The starting design was a 125-residue nanobody (VHH) whose three binding loops, CDR1 to CDR3, lay across the strands of a DUF4097 domain-containing protein from Cystobacterineae. Nothing here was measured: structures and outcomes alike were computed.

Target sequence: MVKVPRDSSLEASSVNAPVKVSGVAGEQEVSVVAGDVSVKGSRGNLEVAAVSGNVELVPESLADTEVSTVSGNVKLKLPKGAGANVQFSSVGGTFNGRDVSLGSSSKKYGNGEHDVEVSTVGGALDVQSE

Starting binder sequence: EVQLVESGGGLVQPGGSLRLSCAASGFPSSRSSLSWVRQAPGKGLEWIGRISSLGRTDYNPSLKSLVTISRDNSKNTLYLQMNSLRAEDTATYYCAKGAWIRIGGHPILIGPYYWGQGTTVTVSS

Folding the sequences together gives this model.
Amino acid sequence: MVKVPRDSSLEASSVNAPVKVSGVAGEQEVSVVAGDVSVKGSRGNLEVAAVSGNVELVPESLADTEVSTVSGNVKLKLPKGAGANVQFSSVGGTFNGRDVSLGSSSKKYGNGEHDVEVSTVGGALDVQSE
Amino acid sequence: EVQLVESGGGLVQPGGSLRLSCAASGFPSSRSSLSWVRQAPGKGLEWIGRISSLGRTDYNPSLKSLVTISRDNSKNTLYLQMNSLRAEDTATYYCAKGAWIRIGGHPILIGPYYWGQGTTVTVSS
């Protein structure tokens, strides 16, 4: 787990250890194999890749986001009033409980200001808005 | 629907240069992460490099001095500039989208979800 000043950018990777990042304002690139990823309090663009580890993203302010997994699940908690244009692509995963087979599904939140791209083989994407 | 279309291949003399293009469509963002791979005749796939959604480039260390990856987001186009080409660079070159894991400074492509038909480069006198 790495904790840095709020205005810094971050690049982190792990095979088995969890990666937990809090309060980073700059761009973040995180890669794991099996460890879970938790990114909270983010304000910049995010790129996250995980094979089987689960990914939880809780931005302070939403920016463009790309997540790729094989079987790991993704949870994105949108900050209040955030605009997101979410596209989910999978072989056999689910988006908010709905199957997406060999294709993609999209959903606009708010004004759709920021692009959120999630790709997986068989993981789930849960987008929580409020 | 996602489409990746490579172009710019052809015959080039040893020592020459060539710029390959990959037109990408059907992605939600012009910043989607993409990679270049190649396959020489009778050989397996060899990873060349990638550009991440954050604009970071990573290269196969054995090819790093010969190639440069760039992107024009306004045209949704990925480029591969190759210089000082050698006969062993003869291959079909592909643009691909897949999951990336970086371990010990080595990016690993895991199961590309999409790739194009490829463009063939022949380096020969």

Numbering is sequential along each chain, without an antibody scheme. Much of the site was acidic. In CDR1, binder Arg31 formed a salt bridge with target Asp64. In CDR2, Arg50 and Arg56 together engaged target Glu11, Glu29 and Glu47. In CDR3, Lys97 paired with target Glu66 and Glu117, while Ile101 and Tyr113 rested on an uncharged area that included target Val51 and Val121.

## Step 1: position 53

As long as p.Ser53Lys was included, the binder was predicted to underperform the starting design. This CDR2 serine had hydrogen-bonded to target Glu47 and Glu66, and the variant could not be placed reliably. Despite its complementary charge, lysine was probably too long to reproduce those close bonds.

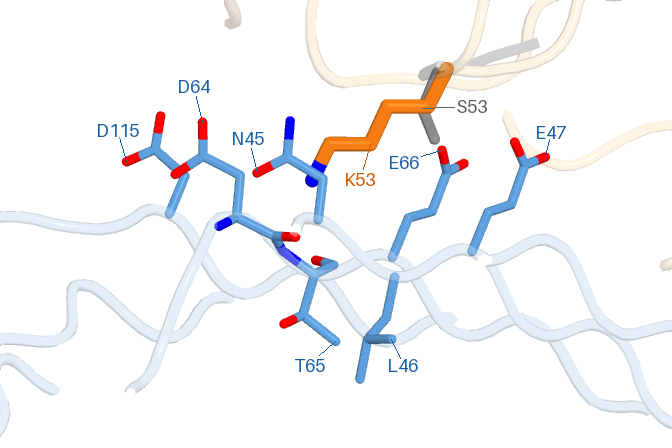
Binder p.Ser53Lys near target Glu47, Asp64 and Glu66, with the old side chain gray, the new one orange and target residues blue. Dashes in these pictures mark polar contacts in a single prediction; some don't hold up in repeat predictions, and the text doesn't count them.

## Step 2: CDR1 and CDR2

Modeling suggested that, upon p.Pro28Asp, p.Arg31Phe, p.Arg50Ser and p.Ser53Thr, the binder lost much of its starting affinity. No dependable binding geometry emerged. The two arginines had formed salt bridges with target Asp64, Glu29 and Glu47. Removing both while adding an aspartate plausibly spoiled the charge match, although no replacement was isolated.

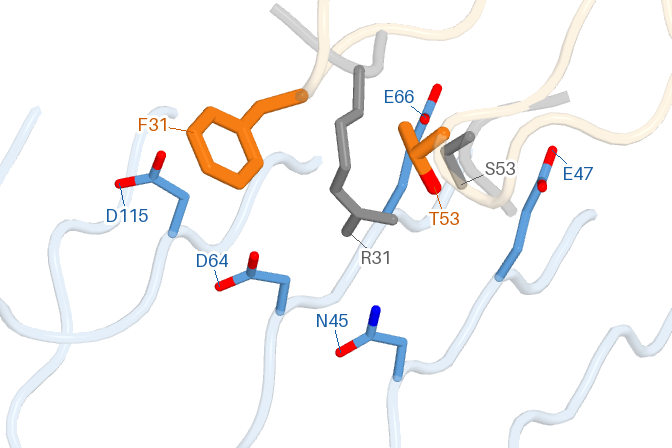
Binder p.Ser53Thr and p.Arg31Phe beside target Glu47, Asp64 and Glu66.

## Step 3: position 54

If tested, p.Leu54Asn would be expected to come out behind the starting design, still the current lead. The CDR2 leucine had lain against target Glu27, Glu29, Asn45 and Glu47, and with asparagine the binder's placement became uncertain. Even charged side chains have nonpolar stems, which leucine probably covered better.

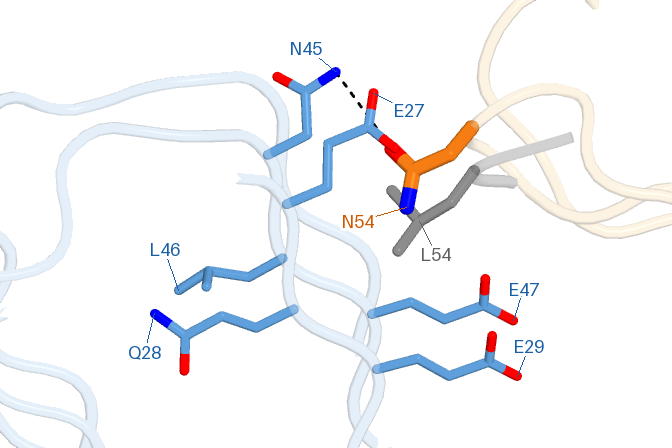
Binder p.Leu54Asn among target Glu27, Glu29, Asn45 and Glu47.

## Step 4: CDR1 and CDR3

The predicted effect of p.Ser32Arg, p.Ala99Leu, p.Trp100Phe and p.Ile101Leu was improved target engagement, and all four were carried forward as the current lead. Binder Ala99 had only grazed target Ser68, whereas Leu99 settled against target Ala49, Ser68 and Thr69. Binder position 101 shifted from target Ala50 and Val51 to Ser31 and Ala49. The new Arg32 and Phe100 made little contact, and binder positions 32 and 52 lost hydrogen bonds to target Glu117 and Glu47, respectively. Fuller CDR3 packing may have outweighed those losses, but the credit belonged to the set.

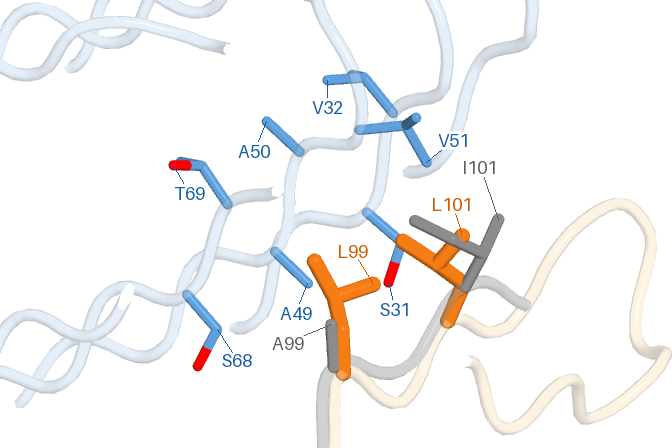
Binder p.Ile101Leu and p.Ala99Leu over target Ser31, Ala49, Ser68 and Thr69.

## Step 5: CDR2 and CDR3

With p.Leu54Asn, p.Leu99Gln, p.Leu101Tyr and p.Arg102Thr included, the binder was predicted to fall far short of the current lead, and its position was unresolved. Three packing leucines became more polar, and binder Arg102 had supplied salt bridges to target Glu11 and Glu29. Both packing and charge pairing probably suffered.

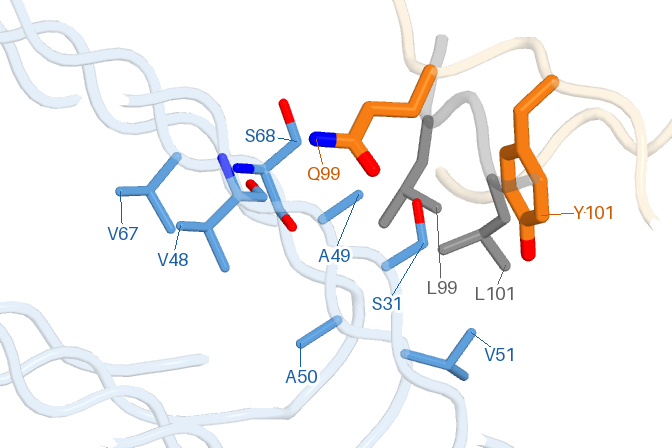
Binder p.Leu99Gln and p.Leu101Tyr, overlaid on the earlier pose, near target Ser31, Ala49 and Ser68.

## Step 6: CDR1 and position 97

Upon p.Pro28Asn, p.Ser29Met, p.Ser33His and p.Lys97Thr, modeled affinity dropped sharply, with no trustworthy complex. Binder Pro28 and Ser29 had covered target Gln87, Asp115 and Glu117, while the Ser33 backbone and Lys97 side chain both held target Glu66. Crowding that glutamate while removing its charged partner was one possible cause.

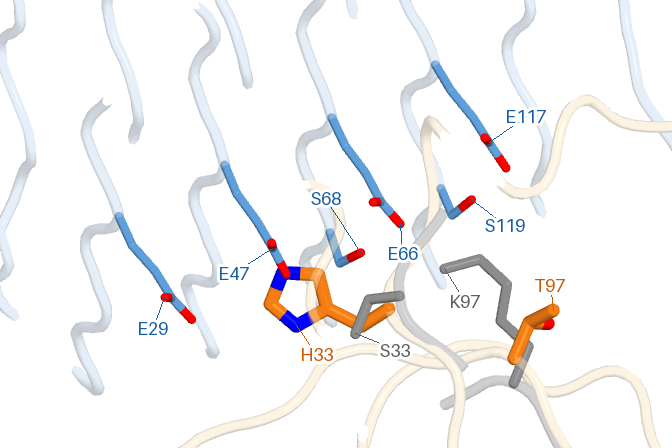
Binder p.Ser33His and p.Lys97Thr, overlaid on the earlier pose, near target Glu66 and Glu117.

## Step 7: position 32 and CDR3

If tested together, p.Arg32Ser, p.Leu99Ala, p.Phe100Trp and p.Tyr113Phe would be expected to trail the current lead. Binder Ser32 regained its hydrogen bond to target Glu117, but Ala99 scarcely reached the surface. Binder Phe113 lay on target Ser119, Thr120 and Val121 without tyrosine's bond to the target Thr69 backbone. A looser CDR3 fit seemed a reasonable explanation.

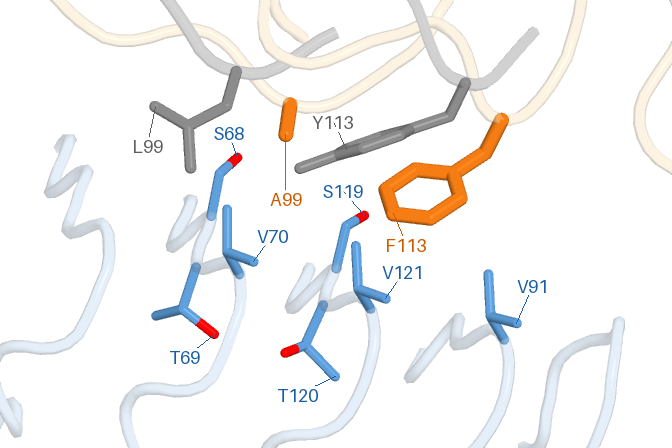
Binder p.Tyr113Phe and p.Leu99Ala beside target Ser68, Thr69 and Val121.

## Step 8: tyrosine at 54

The computed effect of p.Leu54Tyr was reduced engagement relative to the current lead. Leucine had spanned target Glu27, Gln28, Glu29, Asn45 and Glu47. Tyrosine kept only the packing against target Glu27 and added a hydrogen bond to target Glu29, apparently a poor exchange for broad coverage.

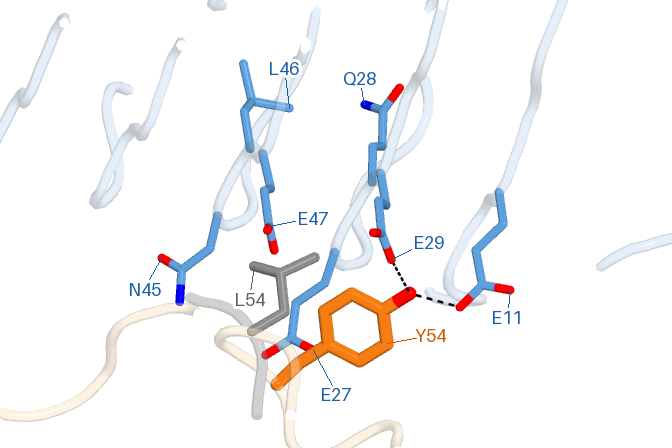
Binder p.Leu54Tyr among target Glu27, Glu29, Asn45 and Glu47.

## Step 9: positions 28, 29, 56 and 102

With p.Pro28Ser, p.Ser29His, p.Arg56Tyr and p.Arg102Lys included, the binder was predicted to track the current lead closely, and the set was not kept. Binder Ser28 and His29 still met target Gln87 and Asp115. Binder Tyr56 traded salt bridges for a hydrogen bond to target Glu27, while Lys102 preserved a salt bridge to target Glu11 and a backbone bond to target Ser31. These contacts apparently sufficed.

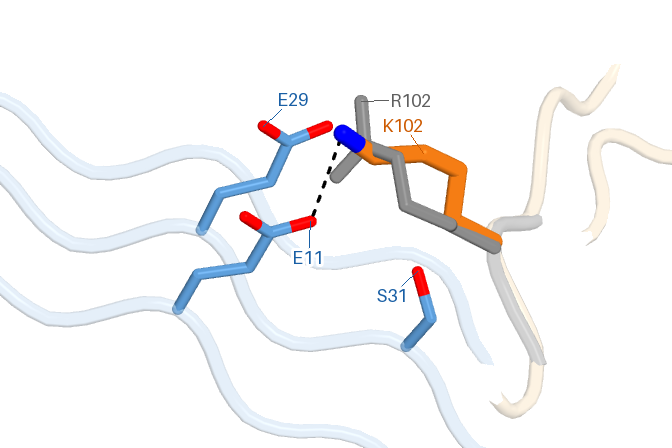
Binder p.Arg102Lys near target Glu11, Glu29 and Ser31.

## Step 10: positions 28, 31, 54 and 113

Modeling suggested that, upon p.Pro28Thr, p.Arg31Lys, p.Leu54Phe and p.Tyr113Phe, the binder roughly retained its affinity, so the current lead stood. Binder Phe54 covered leucine's whole patch plus target Leu46, suggesting that a ring could fit there. Binder Thr28 stayed on target Gln87, and Lys31 merely brushed target Glu66. The bond from binder position 113 to target Thr69 disappeared, while binder Lys97 gained one to target Ser68. Gains and losses may have canceled.

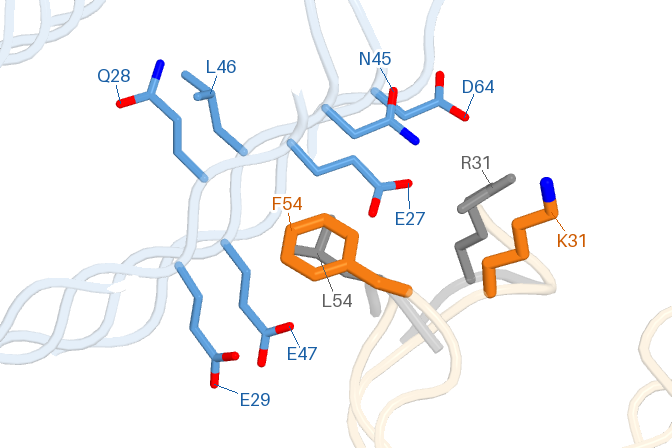
Binder p.Leu54Phe and p.Arg31Lys near target Glu29, Leu46 and Asp64.

## Step 11: position 29 and CDR3

In a test, p.Ser29Arg, p.Leu99Tyr, p.Arg102Lys and p.Ile110Val would be expected to finish behind the current lead. Binder Arg29 gained a salt bridge to target Asp115, and Tyr99 reached target Thr120. However, binder Lys102 lacked arginine's bonds to target Glu29 and Ser31, Leu101 slipped off target Ser31, and Val110 made no lasting contact. Binder Asp58 also approached the like-charged target Glu29. The new contacts seemingly failed to repay these costs.

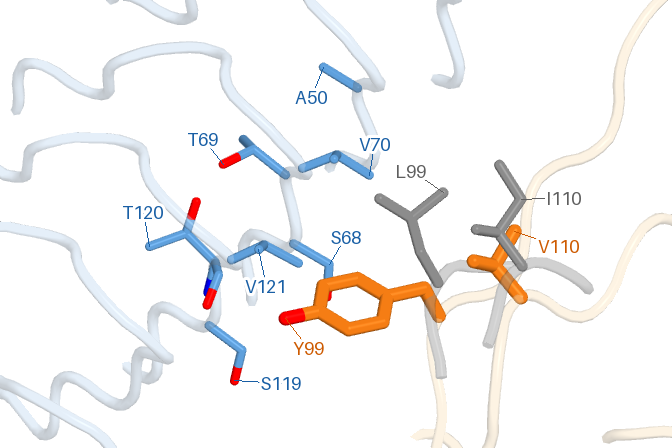
Binder p.Leu99Tyr and p.Ile110Val near target Ser68, Val70 and Thr120.

## Step 12: position 50

The predicted effect of p.Arg50Glu was greatly reduced engagement, with no convincing bound arrangement. This CDR2 arginine had bridged target Glu29 and Glu47. Reversing its charge presumably turned attraction into repulsion.

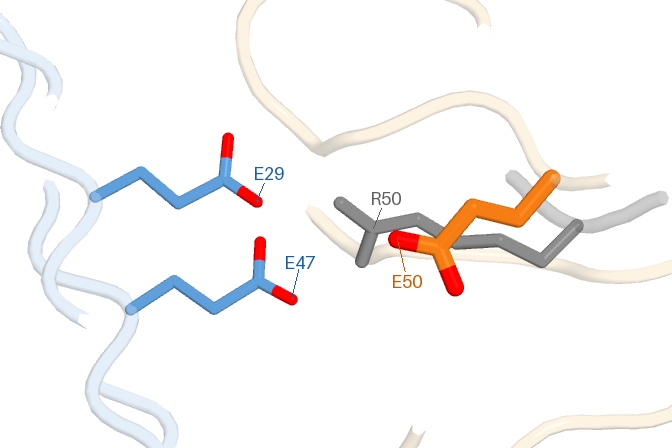
Binder p.Arg50Glu facing target Glu29 and Glu47.

## Step 13: position 109

As long as p.Leu109Phe was included, the binder was predicted to outbind the current lead by a wide margin, and the replacement was kept. Neither side chain at this CDR3 position touched the target consistently. Elsewhere, binder Arg32 gained packing against target Glu117, as did binder Tyr113 against target Ser68 and Thr120, while binder Pro28, Leu99 and Ile103 lost some. The contacts did not explain so large a gain; an effect on loop shape was one possibility.

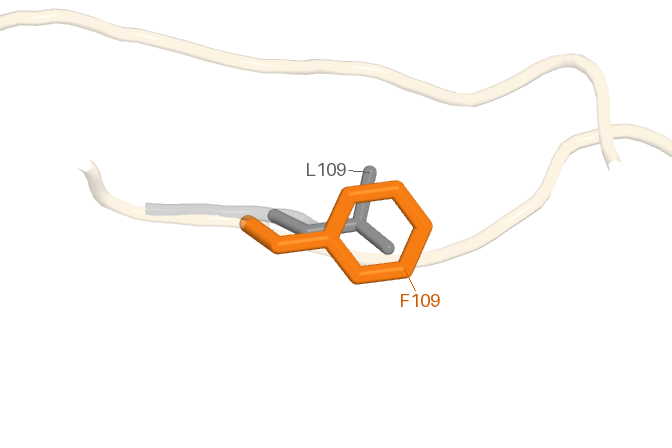
Binder p.Leu109Phe, with no target residue near enough to draw.

## Step 14: CDR2 and position 103

Modeling suggested that, upon p.Ser53Lys, p.Leu54Asn, p.Arg56Pro and p.Ile103His, the binder lost affinity. Binder Lys53 leaned on target Asp64 instead of bonding to target Glu47 and Glu66, and Asn54 exchanged broad packing for hydrogen bonds to target Glu27 and Asn45. Proline removed the salt bridge to target Glu11, and histidine gave up packing on target Ser31. The result agreed with steps 1 and 3.

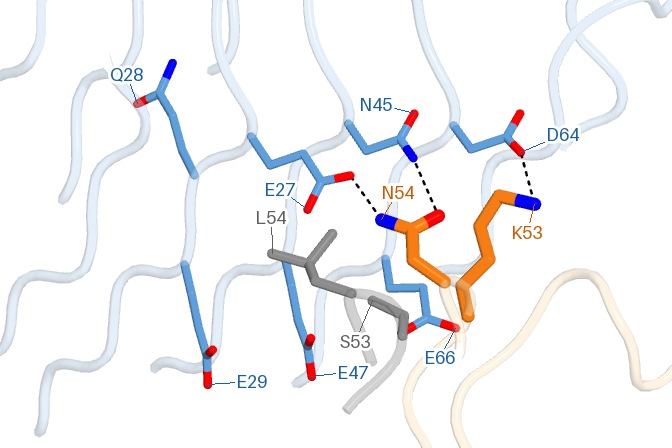
Binder p.Ser53Lys and p.Leu54Asn near target Glu27, Asn45 and Asp64.

## Step 15: position 113

If tested alone, p.Tyr113Phe would be expected to come out behind the current lead. The CDR3 tyrosine had hydrogen-bonded to the backbone of target Thr69 and Ser119 and rested on target Ser68, Ser119 and Thr120. Phenylalanine met only target Val121, and contacts gained elsewhere did not compensate. The hydroxyl probably anchored the ring, a contribution that other replacements may have masked in step 10.

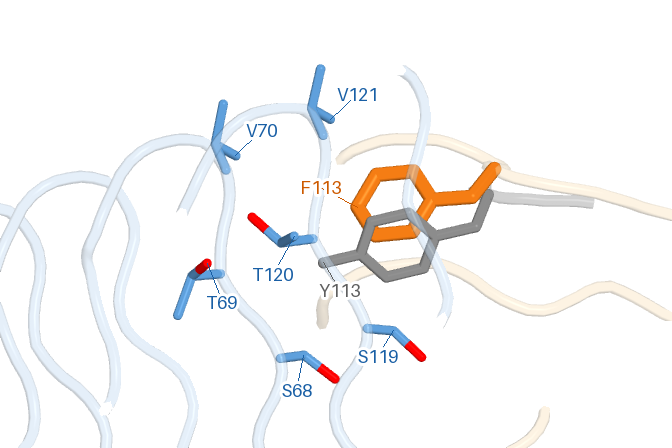
Binder p.Tyr113Phe beside target Thr69, Ser119 and Val121.

## Step 16: position 52 and CDR3

The computed effect of p.Ser52Asp, p.Lys97Leu, p.Phe100Met and p.Tyr113Pro was much weaker engagement, with no well-defined complex. Binder Ser52 and Phe100 had made only glancing contacts, but aspartate brought negative charge near target Glu29 and Glu47. Losing both the tyrosine anchor and the lysine's salt bridge to target Glu66 probably added to the damage.

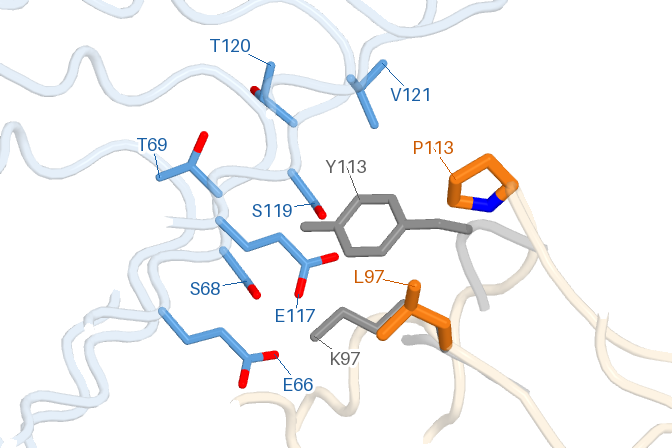
Binder p.Tyr113Pro and p.Lys97Leu, overlaid on the earlier pose, near target Glu66, Thr69 and Ser119.

## Step 17: position 31

With p.Arg31Lys included, the binder was predicted to outbind the current lead, and the replacement was kept. By this point the CDR1 arginine only skimmed target Asn45 and Glu66. Lysine sat against target Asp64 and Asp115, forming a salt bridge with the former. Binder Arg32 moved its salt bridge from target Glu117 to Asp115 and bonded to target Gln87, while binder Lys97 picked up target Glu117 and binder Ser29 left target Asp115. Since charge was unchanged, the benefit probably came from better-arranged pairs, which lysine had not produced in step 10.

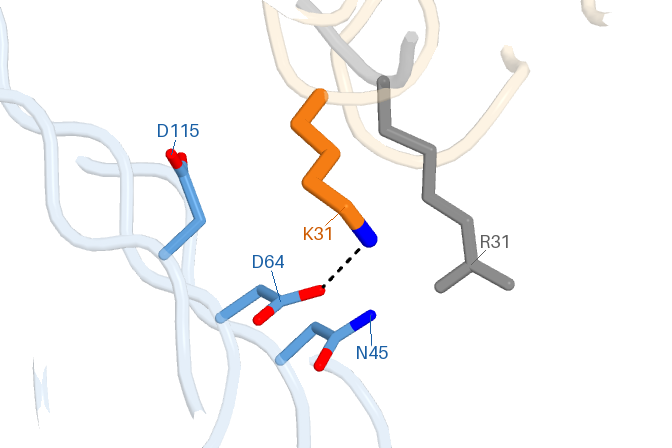
Binder p.Arg31Lys near target Asn45, Asp64 and Asp115.

## The resulting design

The best design carried p.Arg31Lys, p.Ser32Arg, p.Ala99Leu, p.Trp100Phe, p.Ile101Leu and p.Leu109Phe. Its interface was modeled with confidence, and it was predicted to bind far better than the start.

Final binder sequence: EVQLVESGGGLVQPGGSLRLSCAASGFPSSKRSLSWVRQAPGKGLEWIGRISSLGRTDYNPSLKSLVTISRDNSKNTLYLQMNSLRAEDTATYYCAKGLFLRIGGHPIFIGPYYWGQGTTVTVSS

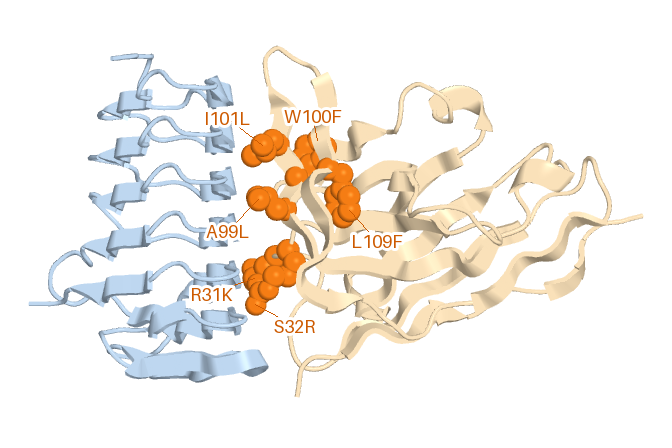
The whole final complex, with the target pale blue, the binder pale orange and side chains that differ from the start as orange spheres.

## What this target wanted

The predictions favored positive side chains opposite the target's acids: binder Arg50 at target Glu29 and Glu47, Lys97 at target Glu66 and Glu117, and Lys31 and Arg32 at target Asp64 and Asp115. Binder Arg56 and Arg102 served target Glu11, though tyrosine and lysine were tolerated there in one combination. Fit mattered alongside charge. Binder position 53 favored a small hydrogen-bonding serine, and position 54 a nonpolar leucine, or possibly phenylalanine.

Over the uncharged area, the predictions favored binder Tyr113, with its hydroxyl on the target backbone, and leucines at 99 and 101, although these two were assessed only within sets. Phenylalanine was strongly favored at binder position 109 despite lacking steady target contact.

The predictions argued against acidic residues facing the target's glutamates, lysine at binder position 53, asparagine or tyrosine at 54, and removal of the hydroxyl at 113.